Designing a minibinder against an ABC transporter ATP-binding protein

The target is a dipeptide/oligopeptide/nickel ABC transporter ATP-binding protein from Actinomycetes, possibly just one of its domains.

Target sequence: MRGDAQVVVSDLGVTVAGRSLLQGVNLTVRPGRRVALLGASGSGKSLTVQALLGLLGPPFDVQGSLRVGGRELPWRQAPGRRPGMAAVFQDSRAALNPVVRLDRQLLPAVARRRRISAVASARIVGDLLDEVGFVDPLRTLRAYPSQLSGGQRQRVCLALAMAASPELLVADEPTTALDMISQYQVVEALRRCTGEGRSGLLFLTHDLAVAADLCEDVVVLEQGRVVEAG

Starting binder, the first baseline: MDFIQSVLQLVQNLIQIVEAFDDDNEEIRRQLRRIRNKLRRLIRSGDGNDEEEEEARELLEEANELMAEFFREEERRR

A model of the two together, with the target as the first chain:
Amino acid sequence: MRGDAQVVVSDLGVTVAGRSLLQGVNLTVRPGRRVALLGASGSGKSLTVQALLGLLGPPFDVQGSLRVGGRELPWRQAPGRRPGMAAVFQDSRAALNPVVRLDRQLLPAVARRRRISAVASARIVGDLLDEVGFVDPLRTLRAYPSQLSGGQRQRVCLALAMAASPELLVADEPTTALDMISQYQVVEALRRCTGEGRSGLLFLTHDLAVAADLCEDVVVLEQGRVVEAG
Amino acid sequence: MDFIQSVLQLVQNLIQIVEAFDDDNEEIRRQLRRIRNKLRRLIRSGDGNDEEEEEARELLEEANELMAEFFREEERRR
Repeated sequence: MRGDAQVVVSDLGVTVAGRSLLQGVNLTVRPGRRVALLGASGSGKSLTVQALLGLLGPPFDVQGSLRVGGRELPWRQAPGRRPGMAAVFQDSRAALNPVVRLDRQLLPAVARRRRISAVASARIVGDLLDEVGFVDPLRTLRAYPSQLSGGQRQRVCLALAMAASPELLVADEPTTALDMISQYQVVEALRRCTGEGRSGLLFLTHDLAVAADLCEDVVVLEQGRVVEAG
Repeated sequence: MDFIQSVLQLVQNLIQIVEAFDDDNEEIRRQLRRIRNKLRRLIRSGDGNDEEEEEARELLEEANELMAEFFREEERRR
């Protein structure tokens, strides 16, 4: 991956059956910058993420342009994985197989993403877990997801997302279901994984205080449109 | 597994969208929940192999068609 990729969304629109769901959405994430996308439920935040990840296809019609590092990319990305982007979502339980030890699912997943052996991936996974705040990565790797708190599972999901060294991390309401201590830990993990010299962040939330704490820039959505940017 | 997880998150978001429209379209909601449950089973029992990714792709197409139907019906009710 090139290290200077700026992500620019220009005039993003989404329609289905003649109905406009998003209109004129503009946002820019400079390399290593953190942008919050604020909005109430139903404002268009999730559709924006889904367009960015390349998941929207027929019968959805997606307009506008997406540029990453000066290259224009198509909105639809088969097989549904967009190079240079990774995502974490609110429901961390759906991201991990609860009856499989973490090492049995994290090491192969990182090995596949890096095209290396599972043995070689162990060091990378250990480093990723350390970066998201686990003090004893080896103990964590021997655990099942059911033995972790929601905040701990979310930080494991973040580590897995970062394994691809994405240019942009998209975090869709990653703290909404968490208690205050877990929220702080996830926010600090996001801070360590993103920023100058690292991945950019698009942080979707409805919580202005968290957005102001973590992000340099804010874009506000209301009813499928940007109503404030800064 | 990443693709299947992304499709599951999309379907969960689509269910929230449909639920936010205070209407009686129970059939579309039921079908979306069925797709969600199938995706959850793929994640819980699978290794994320090519067959499972193809099944998730088919479910994604089905979910997108349900949303098109939902919005067409919402337009008619206005």

None of these binders has been made or tested; all structures and binding effects are computed predictions.

1. Do Q9H, L14Y and E75Q together push the predicted affinity up or down? Prediction: up, by a lot. On the binder's first helix, His9 keeps glutamine's contact with target Phe89 and adds a hydrogen bond to target Asp172. Tyr14 reaches target Phe60, where leucine had no consistent partner. On the third helix, Gln75 gives up a salt bridge to target Arg19, while Asn64 gains a hydrogen bond to the backbone of target Leu55. The new polar and aromatic contacts plausibly outweigh the loss, though no single replacement can be credited. This design becomes the baseline.

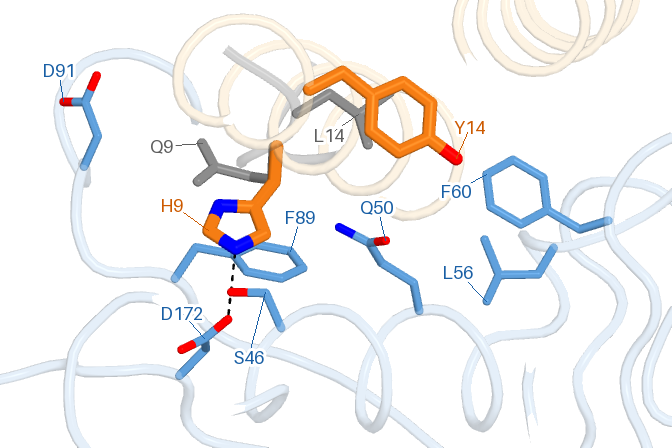
Q9H and L14Y near target Phe60, Phe89 and Asp172, with old side chains gray, new ones orange and target residues blue. These views use one predicted model apiece and draw its polar contacts as dashes; the discussion ignores those that don't recur across predictions.

2. Does A68T help or hurt? Prediction: neither. Ala68, on the binder's third helix, rests against target Pro59, which the branched threonine only grazes. Elsewhere, binder His9 and Asn13 gain contact with target Gln50, while binder Phe3 leaves target Leu55 and binder Ser6 leaves target Phe89. These shifts may roughly cancel. The baseline stays.

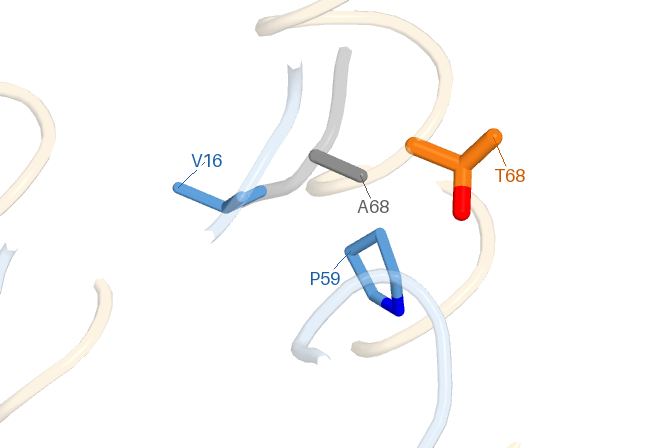
A68T beside target Val16 and Pro59.

3. Is the R57V design worse at binding the target than the baseline? Prediction: no, it is about equivalent. At this third-helix position, arginine and valine both lie against target Pro79. A proline ring offers a nonpolar surface, so arginine's charge probably contributes little here. The replacement is not kept.

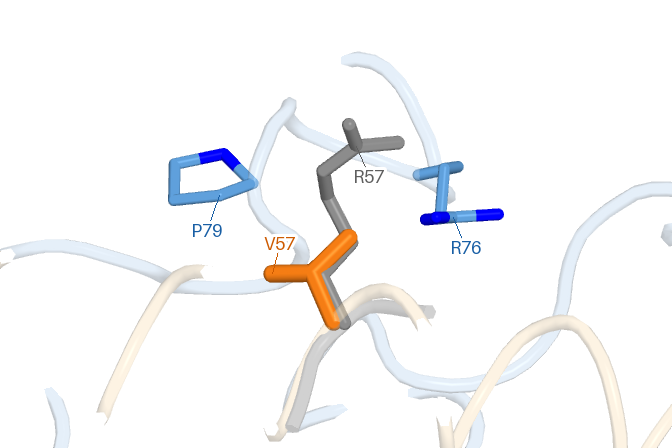
R57V near target Arg76 and Pro79.

4. True or false: with N64H, M67E and R72S, the binder is expected to bind less well than the baseline. Prediction: true. All three lie on the third helix. His64 preserves asparagine's hydrogen bond to the target's Leu55 backbone and its contact with Phe60, and also touches Leu56. Glu67 still meets target Phe60, but a carboxylate is probably a poorer neighbor for that ring than methionine. Ser72, like arginine, only brushes target Ala17. Binder Leu60 also loses target Leu55. The blame cannot be apportioned, and the baseline stays.

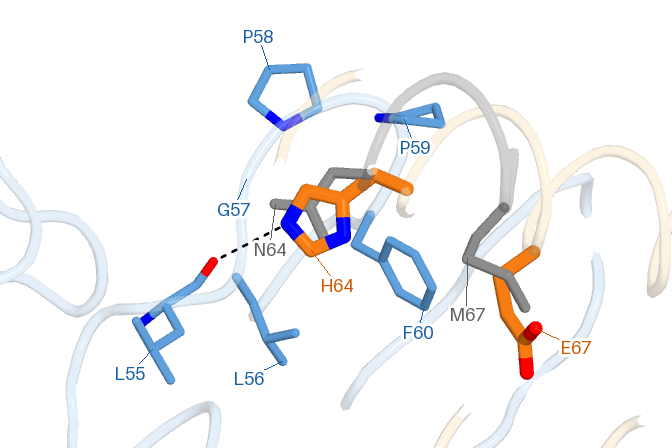
N64H and M67E against the target segment from Leu55 to Phe60.

5. Does S6Q raise the modelled affinity? Prediction: yes, it improves. Ser6, on the binder's first helix, touches target Leu55 and Phe89. Glutamine keeps Phe89, trades Leu55 for Leu53 and Gly80, and hydrogen-bonds to the Gly80 backbone. Its extra length seems to carry a polar group to a partner that serine cannot reach. Binder Glu74 also gains a salt bridge with target Arg19. S6Q joins the baseline.

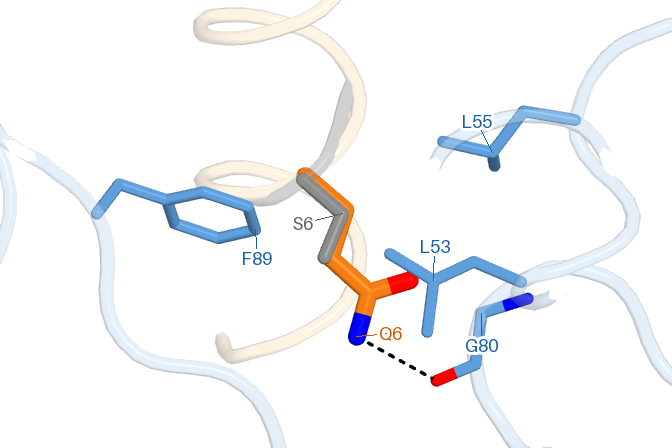
S6Q among target Leu53, Leu55, Gly80 and Phe89.

6. For predicted binding, which tag fits N64H alone: better, worse or tie? Prediction: worse. Histidine retains the hydrogen bond to the target's Leu55 backbone and the Phe60 contact, adding Leu56 and Gly57. Yet on the first helix, binder Gln6 loses its bond to target Gly80, and binder His9 sits less snugly against target Asp172. The larger ring may nudge the binder out of position, so extra local contact need not help. Asn64 stays.

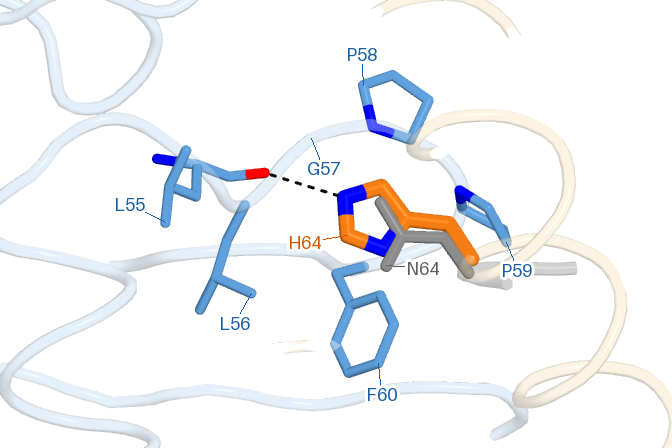
N64H beside target Leu55, Leu56, Gly57 and Phe60.

7. Which way do L10N, N64H and E74L move the predicted affinity? Prediction: sharply down. Leu10, on the binder's first helix, lies against target Gln50 and Leu55. Asparagine touches both and hydrogen-bonds to Gln50, but puts a polar amide beside a hydrocarbon side chain. Leu74 cannot form glutamate's salt bridge with target Arg19. His64, already unfavorable alone, again spreads onto target Leu56 and Gly57, and binder Gln6 again loses target Gly80. Each replacement may contribute, and none is kept.

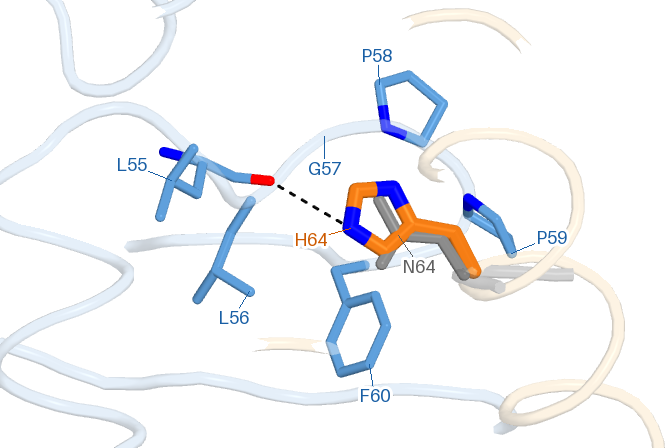
N64H next to target residues Leu55 through Phe60.

8. Do D2V, N64T and F71E help or hurt? Prediction: they hurt badly. The binder has no reliable modelled position, so only the old contacts can guide an explanation. Valine cannot make Asp2's salt bridge with target Arg113. Threonine may be too short for Asn64's bond to the target's Leu55 backbone. Glutamate puts a charge where the Phe71 ring covers target Val16, Arg19 and Leu21, a largely nonpolar patch. Any of these could matter. The baseline stays.

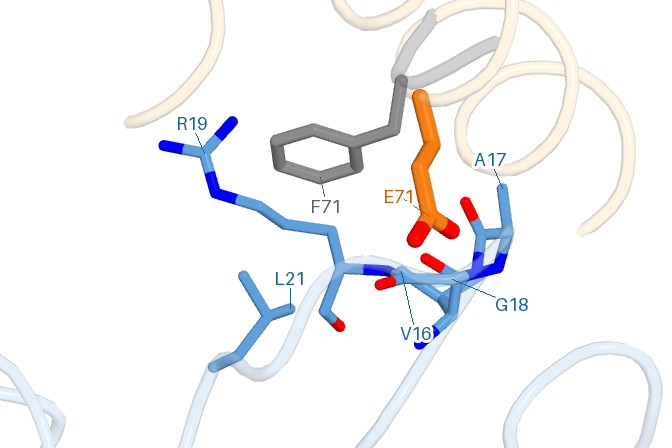
F71E near target Val16, Arg19 and Leu21, with the variant laid onto the earlier design's pose.

9. Is the design with H9M, L10Y and R72W a weaker predicted binder than the baseline? Prediction: yes, much weaker. Its placement on the target is also uncertain. Methionine cannot reproduce His9's hydrogen bond to target Asp172, and tyrosine may be too bulky for Leu10's place against target Gln50 and Leu55. Arg72 only skims target Ala17, so the first-helix replacements are the likelier causes, though that is an inference. All three are dropped.

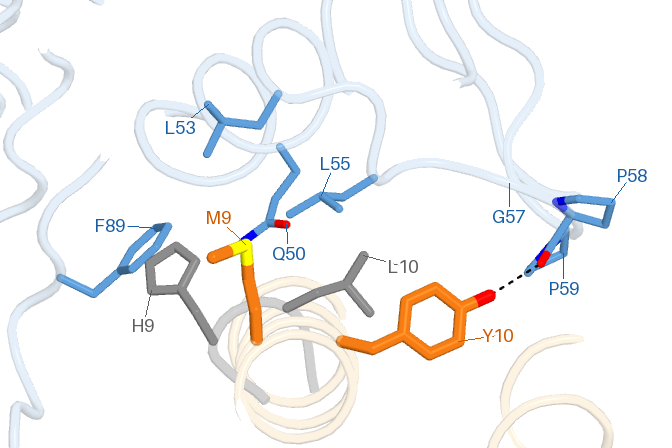
H9M and L10Y near target Gln50, Leu55 and Phe89.

10. True or false: R44K, S45M and L60W leave the binder with lower predicted affinity than the baseline. Prediction: true. On the second helix, Arg44's backbone hydrogen bond to target Asn97 gives way to a glancing contact from lysine. Position 45 hardly meets Asn97 as either serine or methionine. On the third helix, Trp60 keeps leucine's contact with target Leu55 and extends to Pro79, but binder Asn64 loses its bond to the Leu55 backbone. Tryptophan's bulk may disturb that area, though its effect is not isolated. The baseline stays.

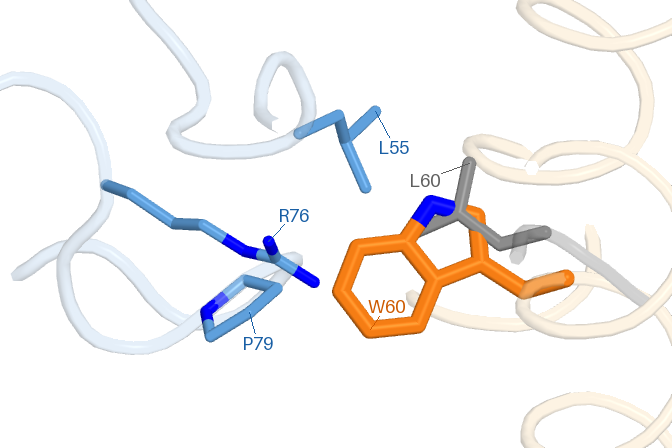
L60W near target Leu55, Arg76 and Pro79.

11. Do Q6H, Q16Y and A68M bring a gain in computed affinity? Prediction: no, they reduce it greatly. No trustworthy arrangement of the complex emerges. Histidine is shorter and stiffer than Gln6 and may miss the target's Gly80 backbone. Methionine needs more room than Ala68 beside target Pro59. Gln16 only grazes target Ser41, which says little about how tyrosine fits there. The cause remains unresolved, and none is carried forward.

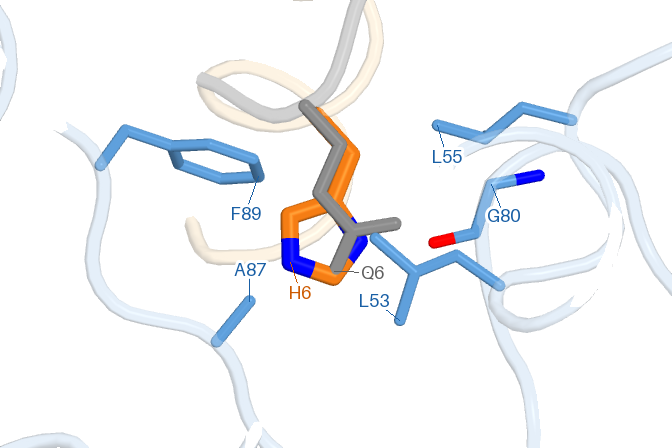
Q6H among target Leu53, Leu55, Gly80 and Phe89.

12. Is the design with L10D, F21I and N64H predicted to be better, worse or tied? Prediction: far worse. Asp10 still touches target Gln50 and Leu55, but holding a charge against leucine is probably costly. His64 now meets target Pro59 and Phe60 without the hydrogen bond to the Leu55 backbone, and binder Gln6 loses target Gly80. Position 21, in a binder loop, has only marginal contact with target Arg19 before and after, making it the least likely cause. The baseline stays.

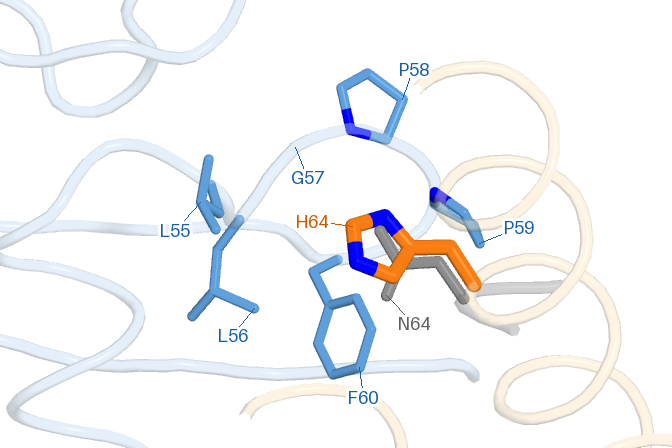
N64H near target Leu55, Pro59 and Phe60.

13. Do I43N, R57Y and R78K send the predicted affinity up or down? Prediction: down. On the second helix, Asn43 exchanges isoleucine's nonpolar contact with target Ala94 for a hydrogen bond to its backbone. Tyr57 reaches target Pro79, which Arg57 no longer touches steadily in this baseline. At the binder's tail, Lys78 avoids arginine's close approach to the like-charged target Arg19. These changes look harmless or helpful, so the local contacts do not explain the decline. It may reflect binder Gln6 losing target Gly80 and binder Phe3 losing target Pro79. None is kept.

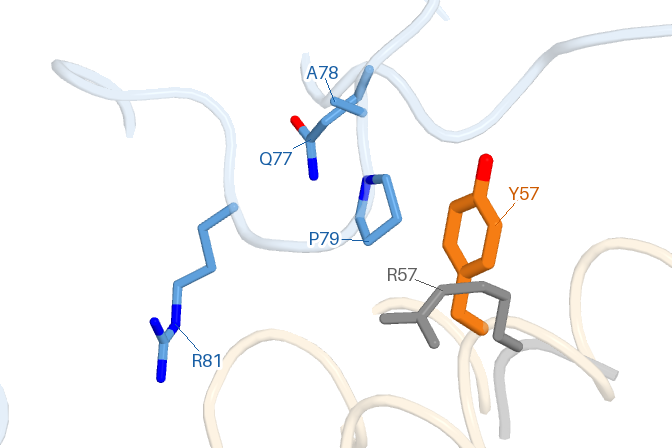
R57Y near target Pro79 and Arg81.

14. Are D2E, F3Y and H9L, all on the first helix, a help or a hindrance? Prediction: a major hindrance. Glu2 preserves the salt bridge with target Arg113, but Tyr3 touches target Gly80 in place of Leu55 and Pro79. Leu9 meets target Phe89, Ser92 and Ala95 and cannot hydrogen-bond to Asp172. The binder shifts, and its Gln6 loses contact with target Leu53, Gly80 and Phe89. Losing histidine's polar anchor could explain the movement, as could the added hydroxyl at position 3. The baseline stays.

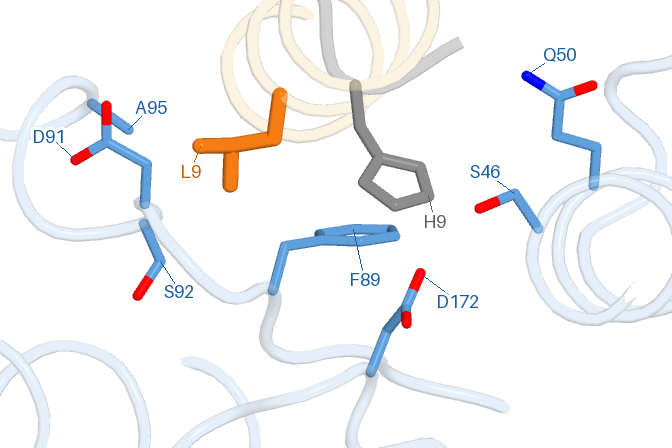
H9L near target Phe89, Ser92, Ala95 and Asp172.

15. Is L10N alone expected to bind worse than the baseline? Prediction: yes, far worse. Asparagine keeps leucine's neighbors, target Gln50 and Leu55, and adds a hydrogen bond to Gln50. However, binder Gln6 loses its bond to target Gly80, and binder Phe3 leaves target Pro79. Leucine's shape and nonpolar surface appear to seat the first helix in a way the new bond cannot make up for. This replacement could account for much of the loss in design 7. Leu10 stays.

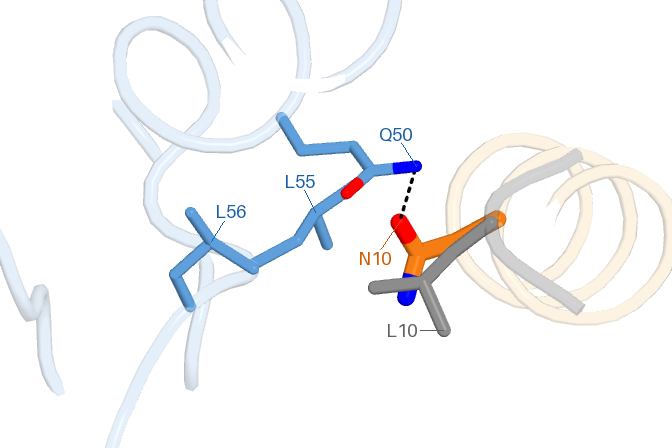
L10N beside target Gln50, Leu55 and Leu56.

16. True or false: with H9E, L10M and F71Y, predicted binding falls below the baseline. Prediction: true, far below. Glu9 still touches target Phe89 but loses the bond to Asp172, whose negative charge probably repels it. Met10 keeps target Gln50 and Leu55, and Tyr71 keeps target Val16, Arg19 and Leu21, while binder Gln6 loses target Gly80. Glutamate is the most obvious suspect, but the two conservative replacements are not cleared. The baseline stays.

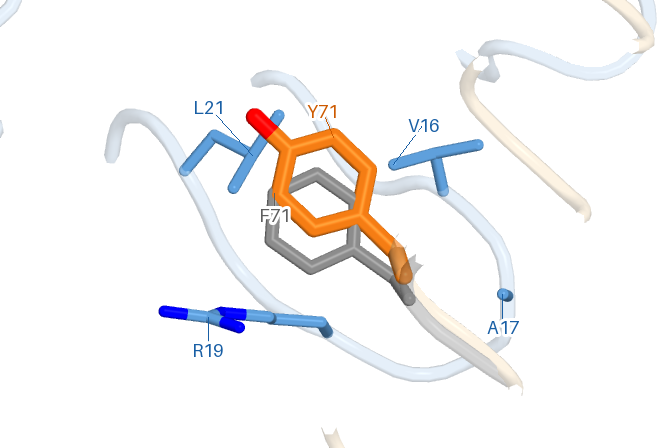
F71Y against target Val16, Arg19 and Leu21.

17. Does A68T raise the modelled affinity now that the binder carries Gln6? Prediction: no, it lowers it. Threonine only skims target Pro58 and Pro59, whereas alanine rests against Pro59. Binder His9 gains a hydrogen bond to target Gln50 but fits less closely against Asp172, and binder Phe3 and Leu60 both lose target Leu55. The same replacement is neutral in design 2, so its cost seems to depend on how the rest of the binder sits. Ala68 stays.

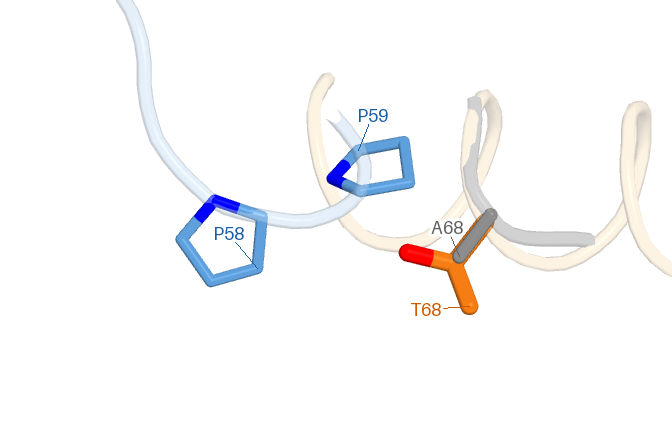
A68T beside target Pro58 and Pro59, with the old binder laid onto the new pose.

The best overall is design 5, carrying S6Q, Q9H, L14Y and E75Q. It is predicted to bind far better than the starting binder, and its interface is modelled with confidence.

Final sequence: MDFIQQVLHLVQNYIQIVEAFDDDNEEIRRQLRRIRNKLRRLIRSGDGNDEEEEEARELLEEANELMAEFFREEQRRR

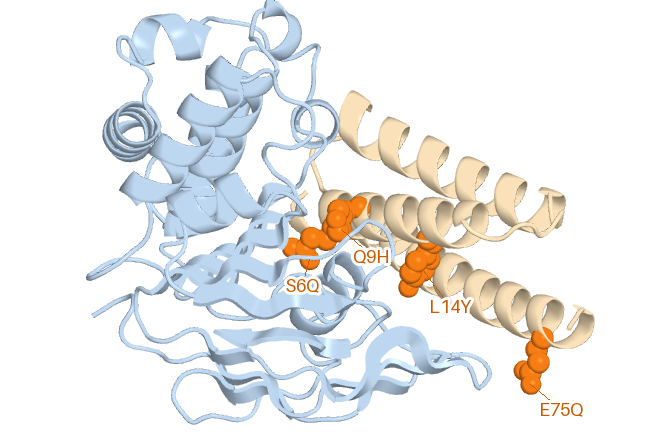
The final complex, with the target pale blue, the binder pale orange and side chains that differ from the start as orange spheres.

The predictions favor a first helix that combines well-placed polar groups with a close nonpolar fit. Binder Gln6 reaches the target's Gly80 backbone, a bond missing from many weaker designs, and binder Leu10 fits against target Gln50 and Leu55. Both are supported by single replacements. Histidine at binder position 9, bonding to target Asp172, and tyrosine at 14, against target Phe60, are also favored, though only on evidence from combined replacements.

On the third helix, the predictions favor compact residues along the target's Leu55 to Phe60 stretch: Asn64 for the backbone bond and Ala68 against Pro59. Binder Phe71 covers target Val16 and Leu21, while binder Asp2 and Glu74 pair with target Arg113 and Arg19, although none of these is tested alone. Binder position 57 tolerates valine in the one baseline where it is tried.

The predictions argue against asparagine at binder position 10, histidine at 64 and, once Gln6 is present, threonine at 68. Every design that replaces His9 or Leu10 fares far worse. An added contact deserves caution whenever it comes at the expense of the first helix's fit.